Editing a minibinder against a bacterial cupin domain protein

The starting design is a 63-residue, three-helix minibinder that sits against a helix and neighbouring loops of a bacterial cupin type-2 domain-containing protein. All structures and binding effects here are computed rather than measured, so they may be mistaken.

Target: MSEKKADLESQLEQMAQALQVALEKLHVPFDADAFAWAGVLAREYKEHAGDARGMGWKGIKRYGLGRPPLVPAQFALRYFEIEPGGYSSLEKHHHVHLVVVIRGRGKALVGTRVFDLKPFDLIYVPPDTPHRWINPYTEPFGFLCPVDAERDRPQPLSDEEWETLRQNPETAPWVF

Starting design: SKLLNLSDEELDKLYKNIVELLREYRKSGDDKRFKKLAKDFGIVASELFDDDYYDDFKKEFLN

The binder's Leu14, Ile18, Phe41, Ile43 and Val44 cover a hydrophobic stripe formed by target Leu8, Leu12, Met15, Ala16 and Leu19. On the binder's third helix, Asp51 and Asp56 pair with a cluster of target arginines. Each candidate below edits the running best binder and is compared with it. Edits are carried forward only where stated.

The first candidate is D8E, in the first helix, where Asp8 forms a salt bridge with target Arg43 and touches target Lys46. It is predicted to strengthen binding and becomes the running best. Glu8 keeps the bridge and meets target Trp57, probably thanks to its extra methylene.

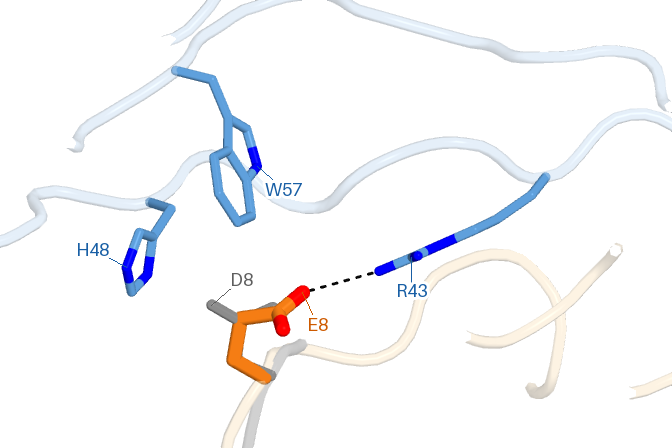
D8E, with the old side chain in gray, the new one in orange, and target Arg43, His48 and Trp57 in blue. Dashes in these pictures mark polar contacts in a single prediction; the description keeps to bonds found in a majority of the models.

Next is L3I+E10F+D50S. Binder Leu3 rests on target Leu8, Gln11 and Met15, binder Glu10 pairs with target Lys46, and binder Asp50 has no regular partner. Predicted affinity falls sharply. No reliable bound arrangement emerges, and the loss cannot be assigned to one edit.

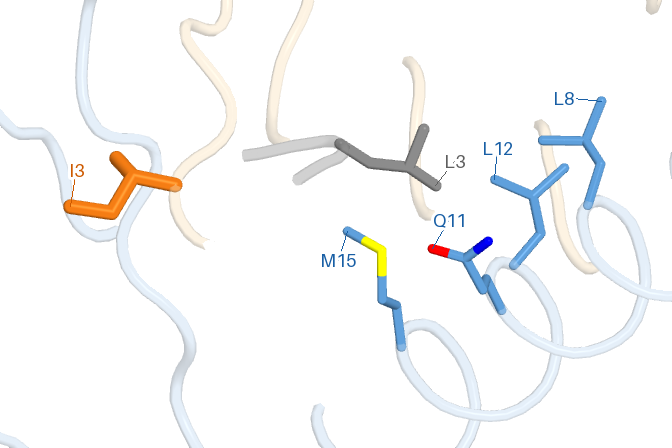
L3I overlaid on the earlier pose, with target Leu8, Gln11, Leu12 and Met15.

I43W replaces a second-helix isoleucine lying against target Ala16 and Leu70. The predicted loss is large, and the binder's placement becomes uncertain. An indole may be too bulky for this gap between the target's helix and loop.

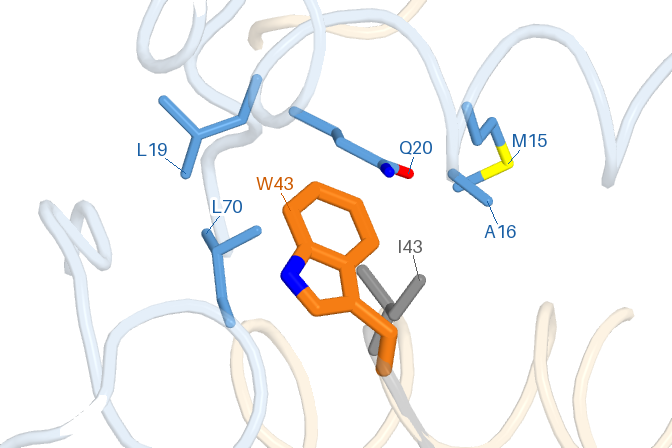
I43W with target Met15, Ala16, Leu19, Gln20 and Leu70.

L37R changes a second-helix leucine that only grazes target Glu9 and Leu12. It is predicted to destabilize the complex severely, leaving no dependable pose. The leucine may help hold the binder's own helices together, a job poorly suited to a charged side chain.

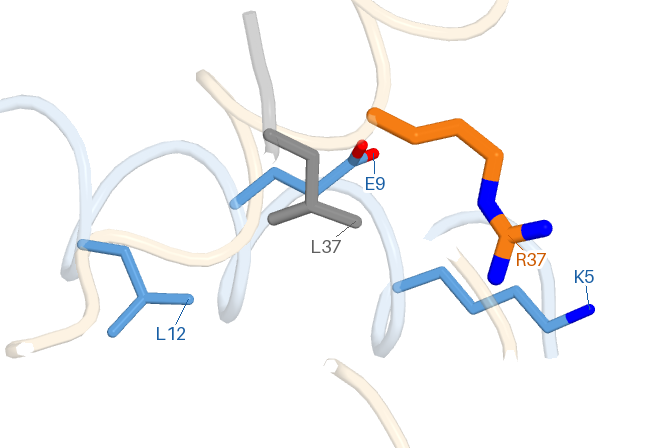
L37R overlaid on the earlier pose, with target Lys5, Glu9 and Leu12.

E24R reverses the charge of a first-helix glutamate that pairs with target Lys5. Predicted affinity falls. Arg24 touches target Met1 but sits near that same lysine, so attraction has probably become repulsion.

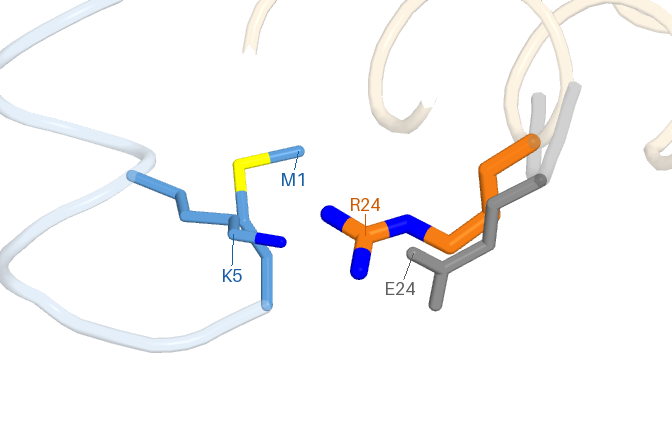
E24R with target Met1 and Lys5.

In E8D+L14I+E47Y, the outgoing Glu8 contacts target Arg43 and Trp57, Leu14 touches target Leu8, and Glu47 has a backbone hydrogen bond with target Arg62. The combination is predicted to weaken binding. Asp8 keeps the salt bridge but loses the tryptophan, Ile14 keeps its contact, and Tyr47 adds packing against target Leu19, Arg67, Leu70 and nearby glycines. The binder also shifts, and no single cause can be separated out.

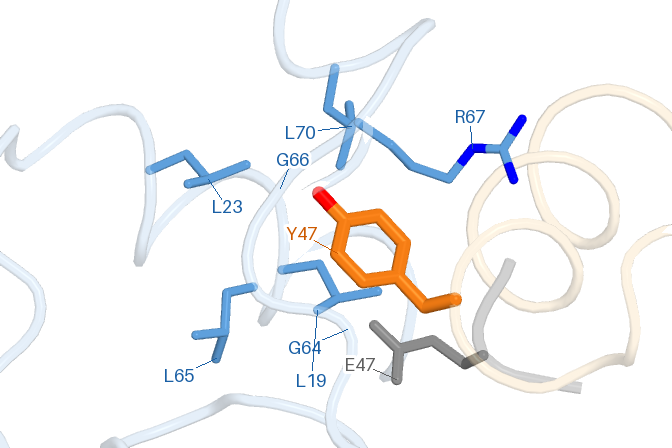
E47Y with target Leu19, Gly64, Gly66, Arg67 and Leu70.

S7E alters a serine in the binder's opening loop that touches target Lys46. The result is a large predicted loss. Glu7 finds no lasting partner despite the lysine's opposite charge, and binder Leu3 and Leu4 lose some contacts, which suggests that the loop rearranges.

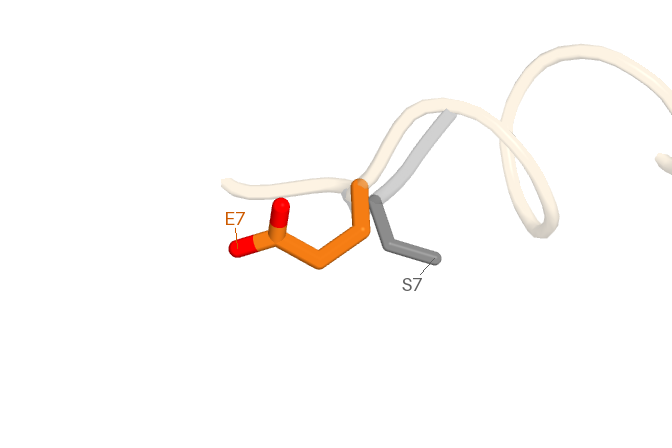
S7E, with no target residue close enough to be drawn.

L21M swaps a first-helix leucine resting on target Lys5. Predicted affinity drops steeply, and the binder cannot be placed with confidence. A branched leucine may brace this spot better than a flexible methionine.

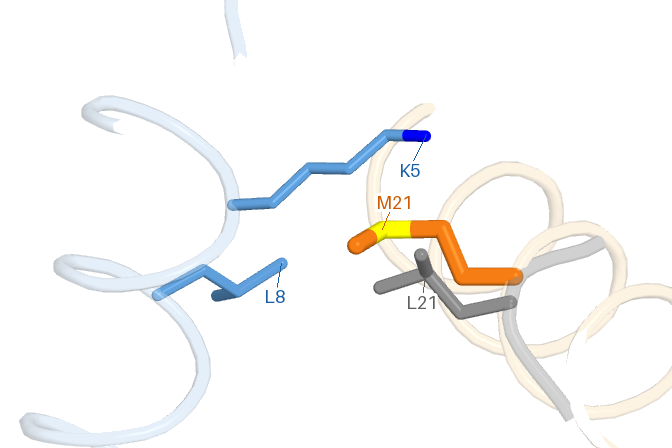
L21M overlaid on the earlier pose, with target Lys5 and Leu8.

D40K changes a second-helix aspartate lying against target Leu12, Glu13 and Ala16. It is predicted to weaken binding greatly, with no trustworthy pose. Although lysine could pair with the glutamate, the short acid may fit better or balance the binder's own nearby lysines.

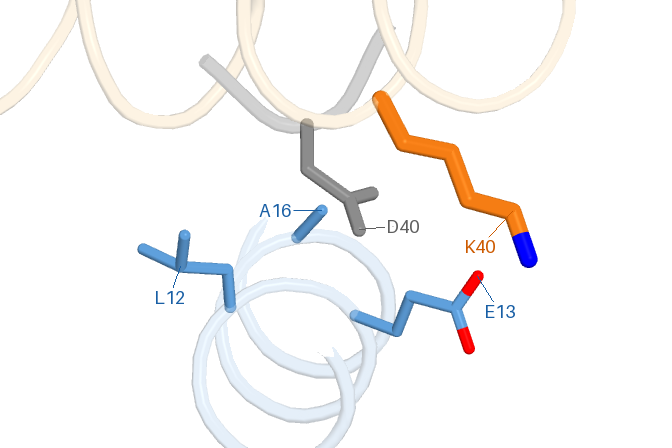
D40K with target Leu12, Glu13 and Ala16.

G42D adds a side chain where a second-helix glycine just brushes target Pro69. The predicted gain is large, and this becomes the running best. Asp42 sits against the proline and the pose shifts, bringing binder Leu3 to target Gln14 and binder Leu4 to target Ala18 and Leu19. The new packing may help, and replacing glycine may also steady the helix.

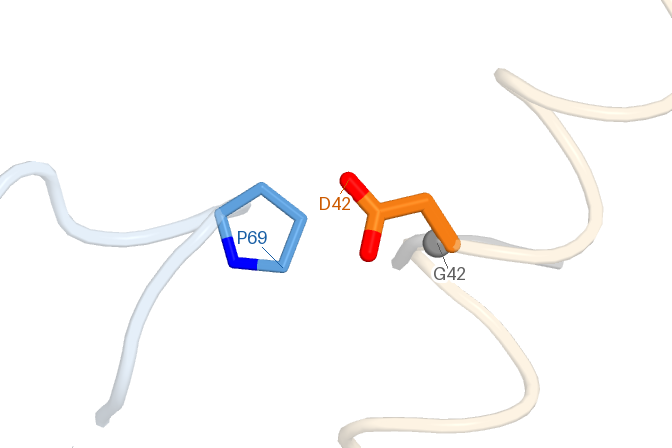
G42D with target Pro69.

D40N removes the charge from binder Asp40, which still touches target Leu12 and Ala16 and lies close to the like-charged target Glu13. Predicted affinity falls a long way. Asn40 loses the leucine contact and the binder moves. Since lysine also fares badly here, the acid itself seems to matter, though the contacts do not show why.

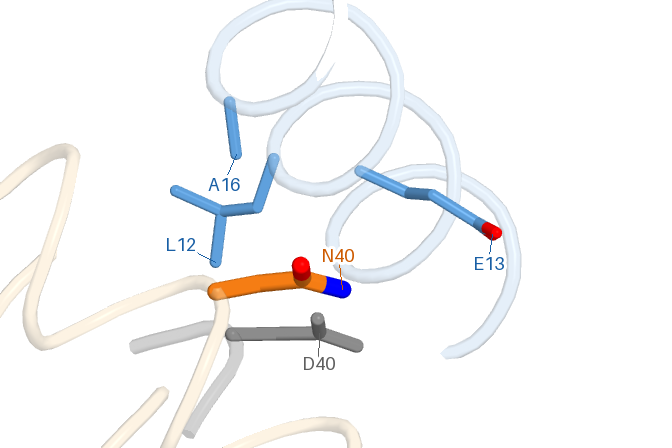
D40N with target Leu12, Glu13 and Ala16.

L3H+L21A+D42E changes Leu3 on target Gln14 and Met15, Leu21 on target Lys5, and Asp42 on target Pro69. Together they are predicted to destabilize the complex strongly. Ala21 and Glu42 keep their partners, while His3 moves to target Ala36. The opening loop's departure from the target helix is a plausible cause, but no edit is isolated.

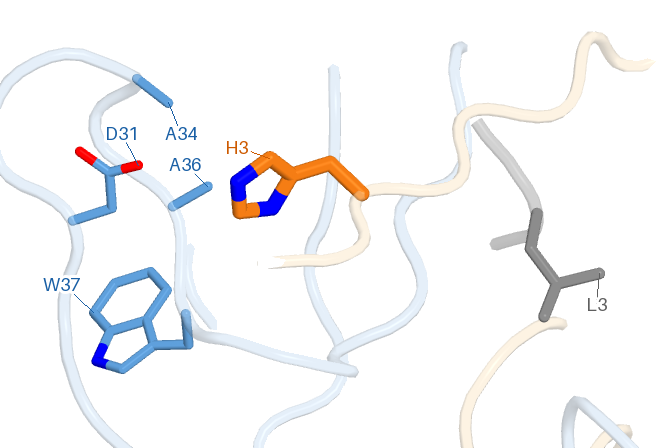
L3H with target Asp31, Ala34, Ala36 and Trp37.

D50S now comes alone, at a binder loop position with no consistent target contact. It gives a large predicted loss. Ser50 has no partner either, and binder Leu4 leaves target Ala18 and Leu19. The local contacts do not explain the result.

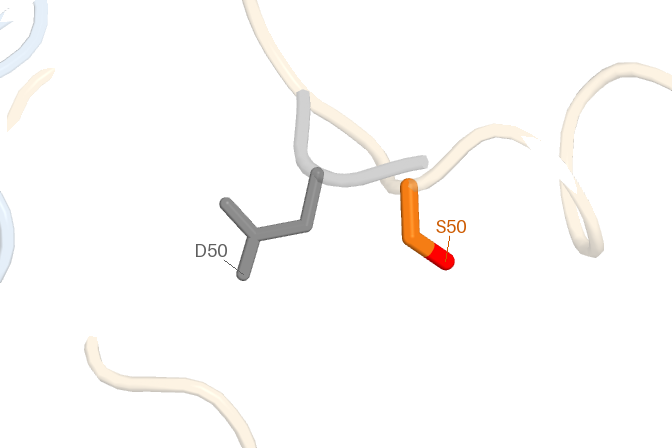
D50S, with no target residue near enough to be drawn.

S46L enlarges a second-helix serine that rests on target Arg67. Binding is predicted to weaken markedly. Leu46 still touches the arginine and adds a backbone hydrogen bond with target Arg62, but binder Leu3 loses target Gln14 and Met15. The added bulk may change how the binder seats.

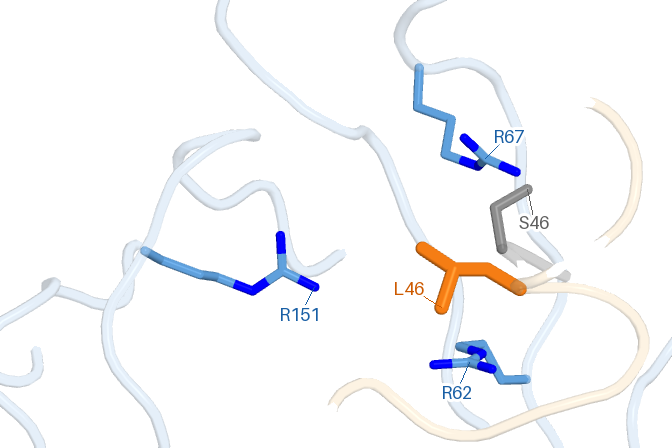
S46L with target Arg62, Arg67 and Arg151.

D51S replaces the third-helix aspartate that forms a salt bridge with target Arg151. Predicted affinity falls sharply. Ser51 makes no lasting contact and the pose shifts, suggesting that the bridge anchors this end of the binder.

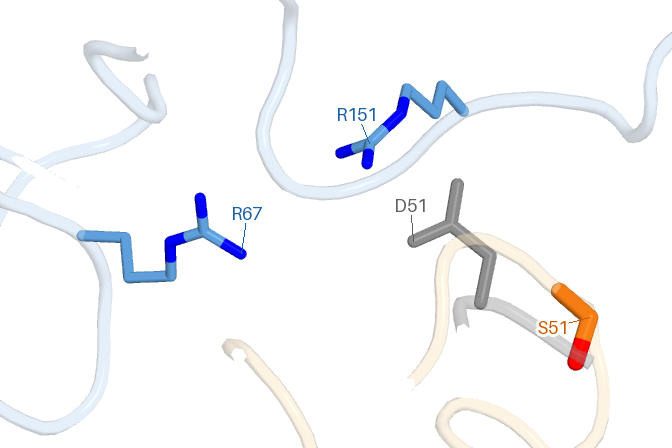
D51S with target Arg67 and Arg151.

In E8D+N17E+E47Y, the outgoing Glu8 hydrogen-bonds to the backbone of target Lys46, Asn17 touches target Leu8, and Glu47 lies on target Leu19 and Leu70. A large predicted loss follows. Asp8 pairs with target Arg43, Glu17 hardly reaches target Leu8, and Tyr47 meets target Met15, Leu19 and Leu41. Both candidates containing E8D+E47Y lose ground, but neither separates those edits.

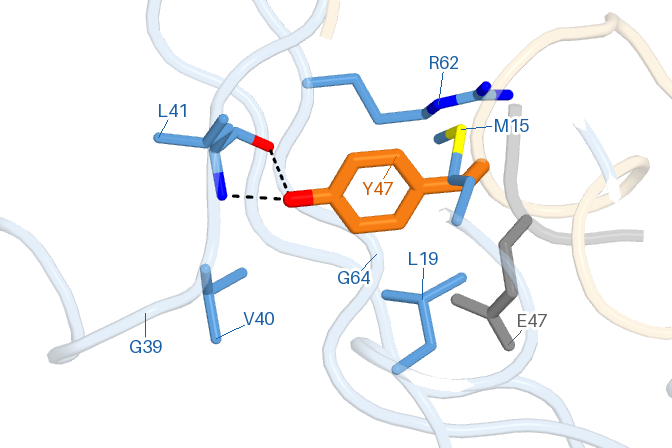
E47Y with target Met15, Leu19, Leu41 and Arg62.

D51N puts an amide in place of the acid that pairs with target Arg151. It is predicted to weaken binding. Asn51 still touches the arginine and hydrogen-bonds to its backbone, which may explain why it costs less than serine. Neither appears to make up for the missing charge.

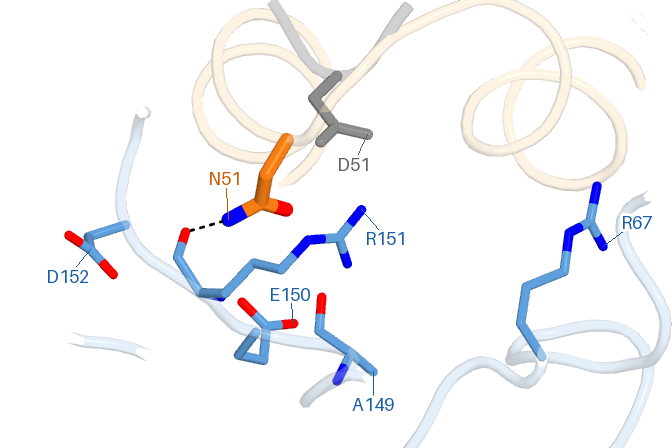
D51N with target Arg67, Ala149, Glu150, Arg151 and Asp152.

L48M+D50S+K59E changes Leu48, which ends the second helix and skims target Met15 and Arg43, along with Asp50 and third-helix Lys59, neither of which has a steady partner. Predicted affinity rises, and all three edits join the running best. Met48 settles on target Met15 and Leu19, Ser50 grazes target Arg43, and Glu59 forms a salt bridge with target Arg153. Binder Asp51 also gains one with target Arg78. Since D50S alone is unfavorable, the gain probably involves the new packing, the new charge pairing or both.

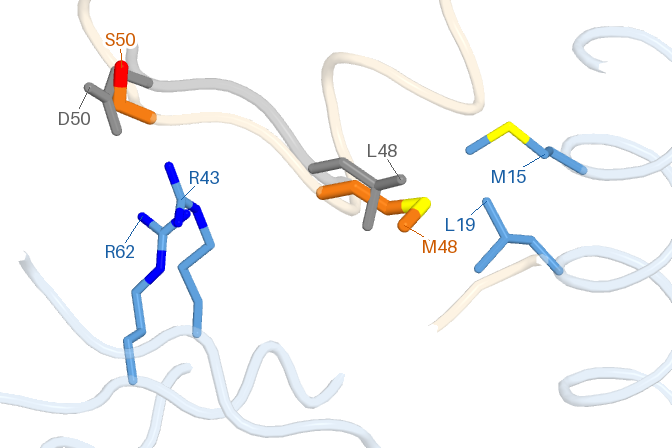
L48M+D50S with target Met15, Leu19, Arg43 and Arg62.

L4A+I43F+E59Y changes Leu4 on target Met15, Ala18 and Leu19, Ile43 on target Ala16, Leu19, Gln20 and Leu70, and Glu59, the partner of target Arg153. The set is predicted to destabilize the complex substantially. Ala4 moves to target Leu41, Phe43 trades target Leu19 for Pro69, and Tyr59 loses the bridge. Binder Met48 also loses its packing, and any of these changes could contribute.

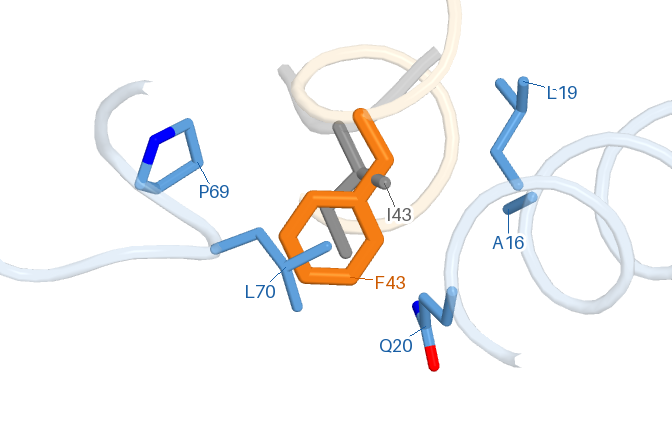
I43F with target Ala16, Leu19, Gln20, Pro69 and Leu70.

The best design overall carries D8E+G42D+L48M+D50S+K59E. It shows a large predicted gain over the start, and its interface is modelled with confidence.

Final design: SKLLNLSEEELDKLYKNIVELLREYRKSGDDKRFKKLAKDFDIVASEMFSDDYYDDFKEEFLN

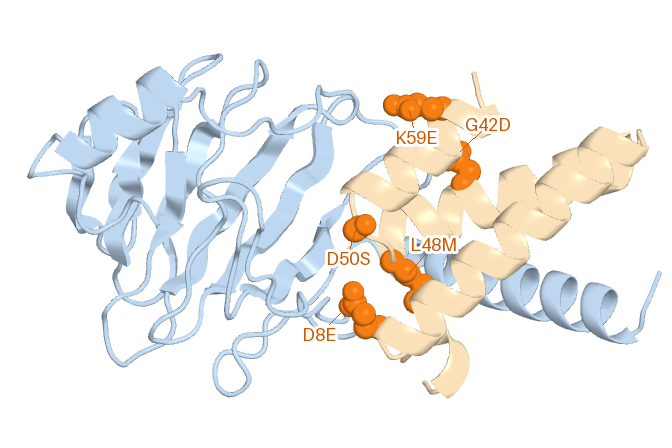
The final complex, with the target in pale blue, the binder in pale orange and the side chains that differ from the start as orange spheres.

The predictions favor a binder that covers the target's helical stripe from Leu8 to Leu19 with close-fitting hydrophobic side chains. Binder Leu3, Leu4, Leu14, Ile18, Leu37, Phe41, Ile43, Val44 and Met48 do that job, with Leu21 at the edge. They also favor aspartate over glycine at binder position 42, against target Pro69, and glutamate over aspartate at binder position 8.

Around that core, the predictions favor acids facing the target's basic residues: binder Glu24 for target Lys5, and binder Asp51 for target Arg62, Arg78 and Arg151. Binder Asp52, Asp56 and Glu59 all pair with target Arg153, though none is tested alone. On the binder, the predictions argue against extra bulk at 43 or 46, methionine at 21, glutamate at 7, arginine at 24 or 37, and removing the acid at 40 or 51.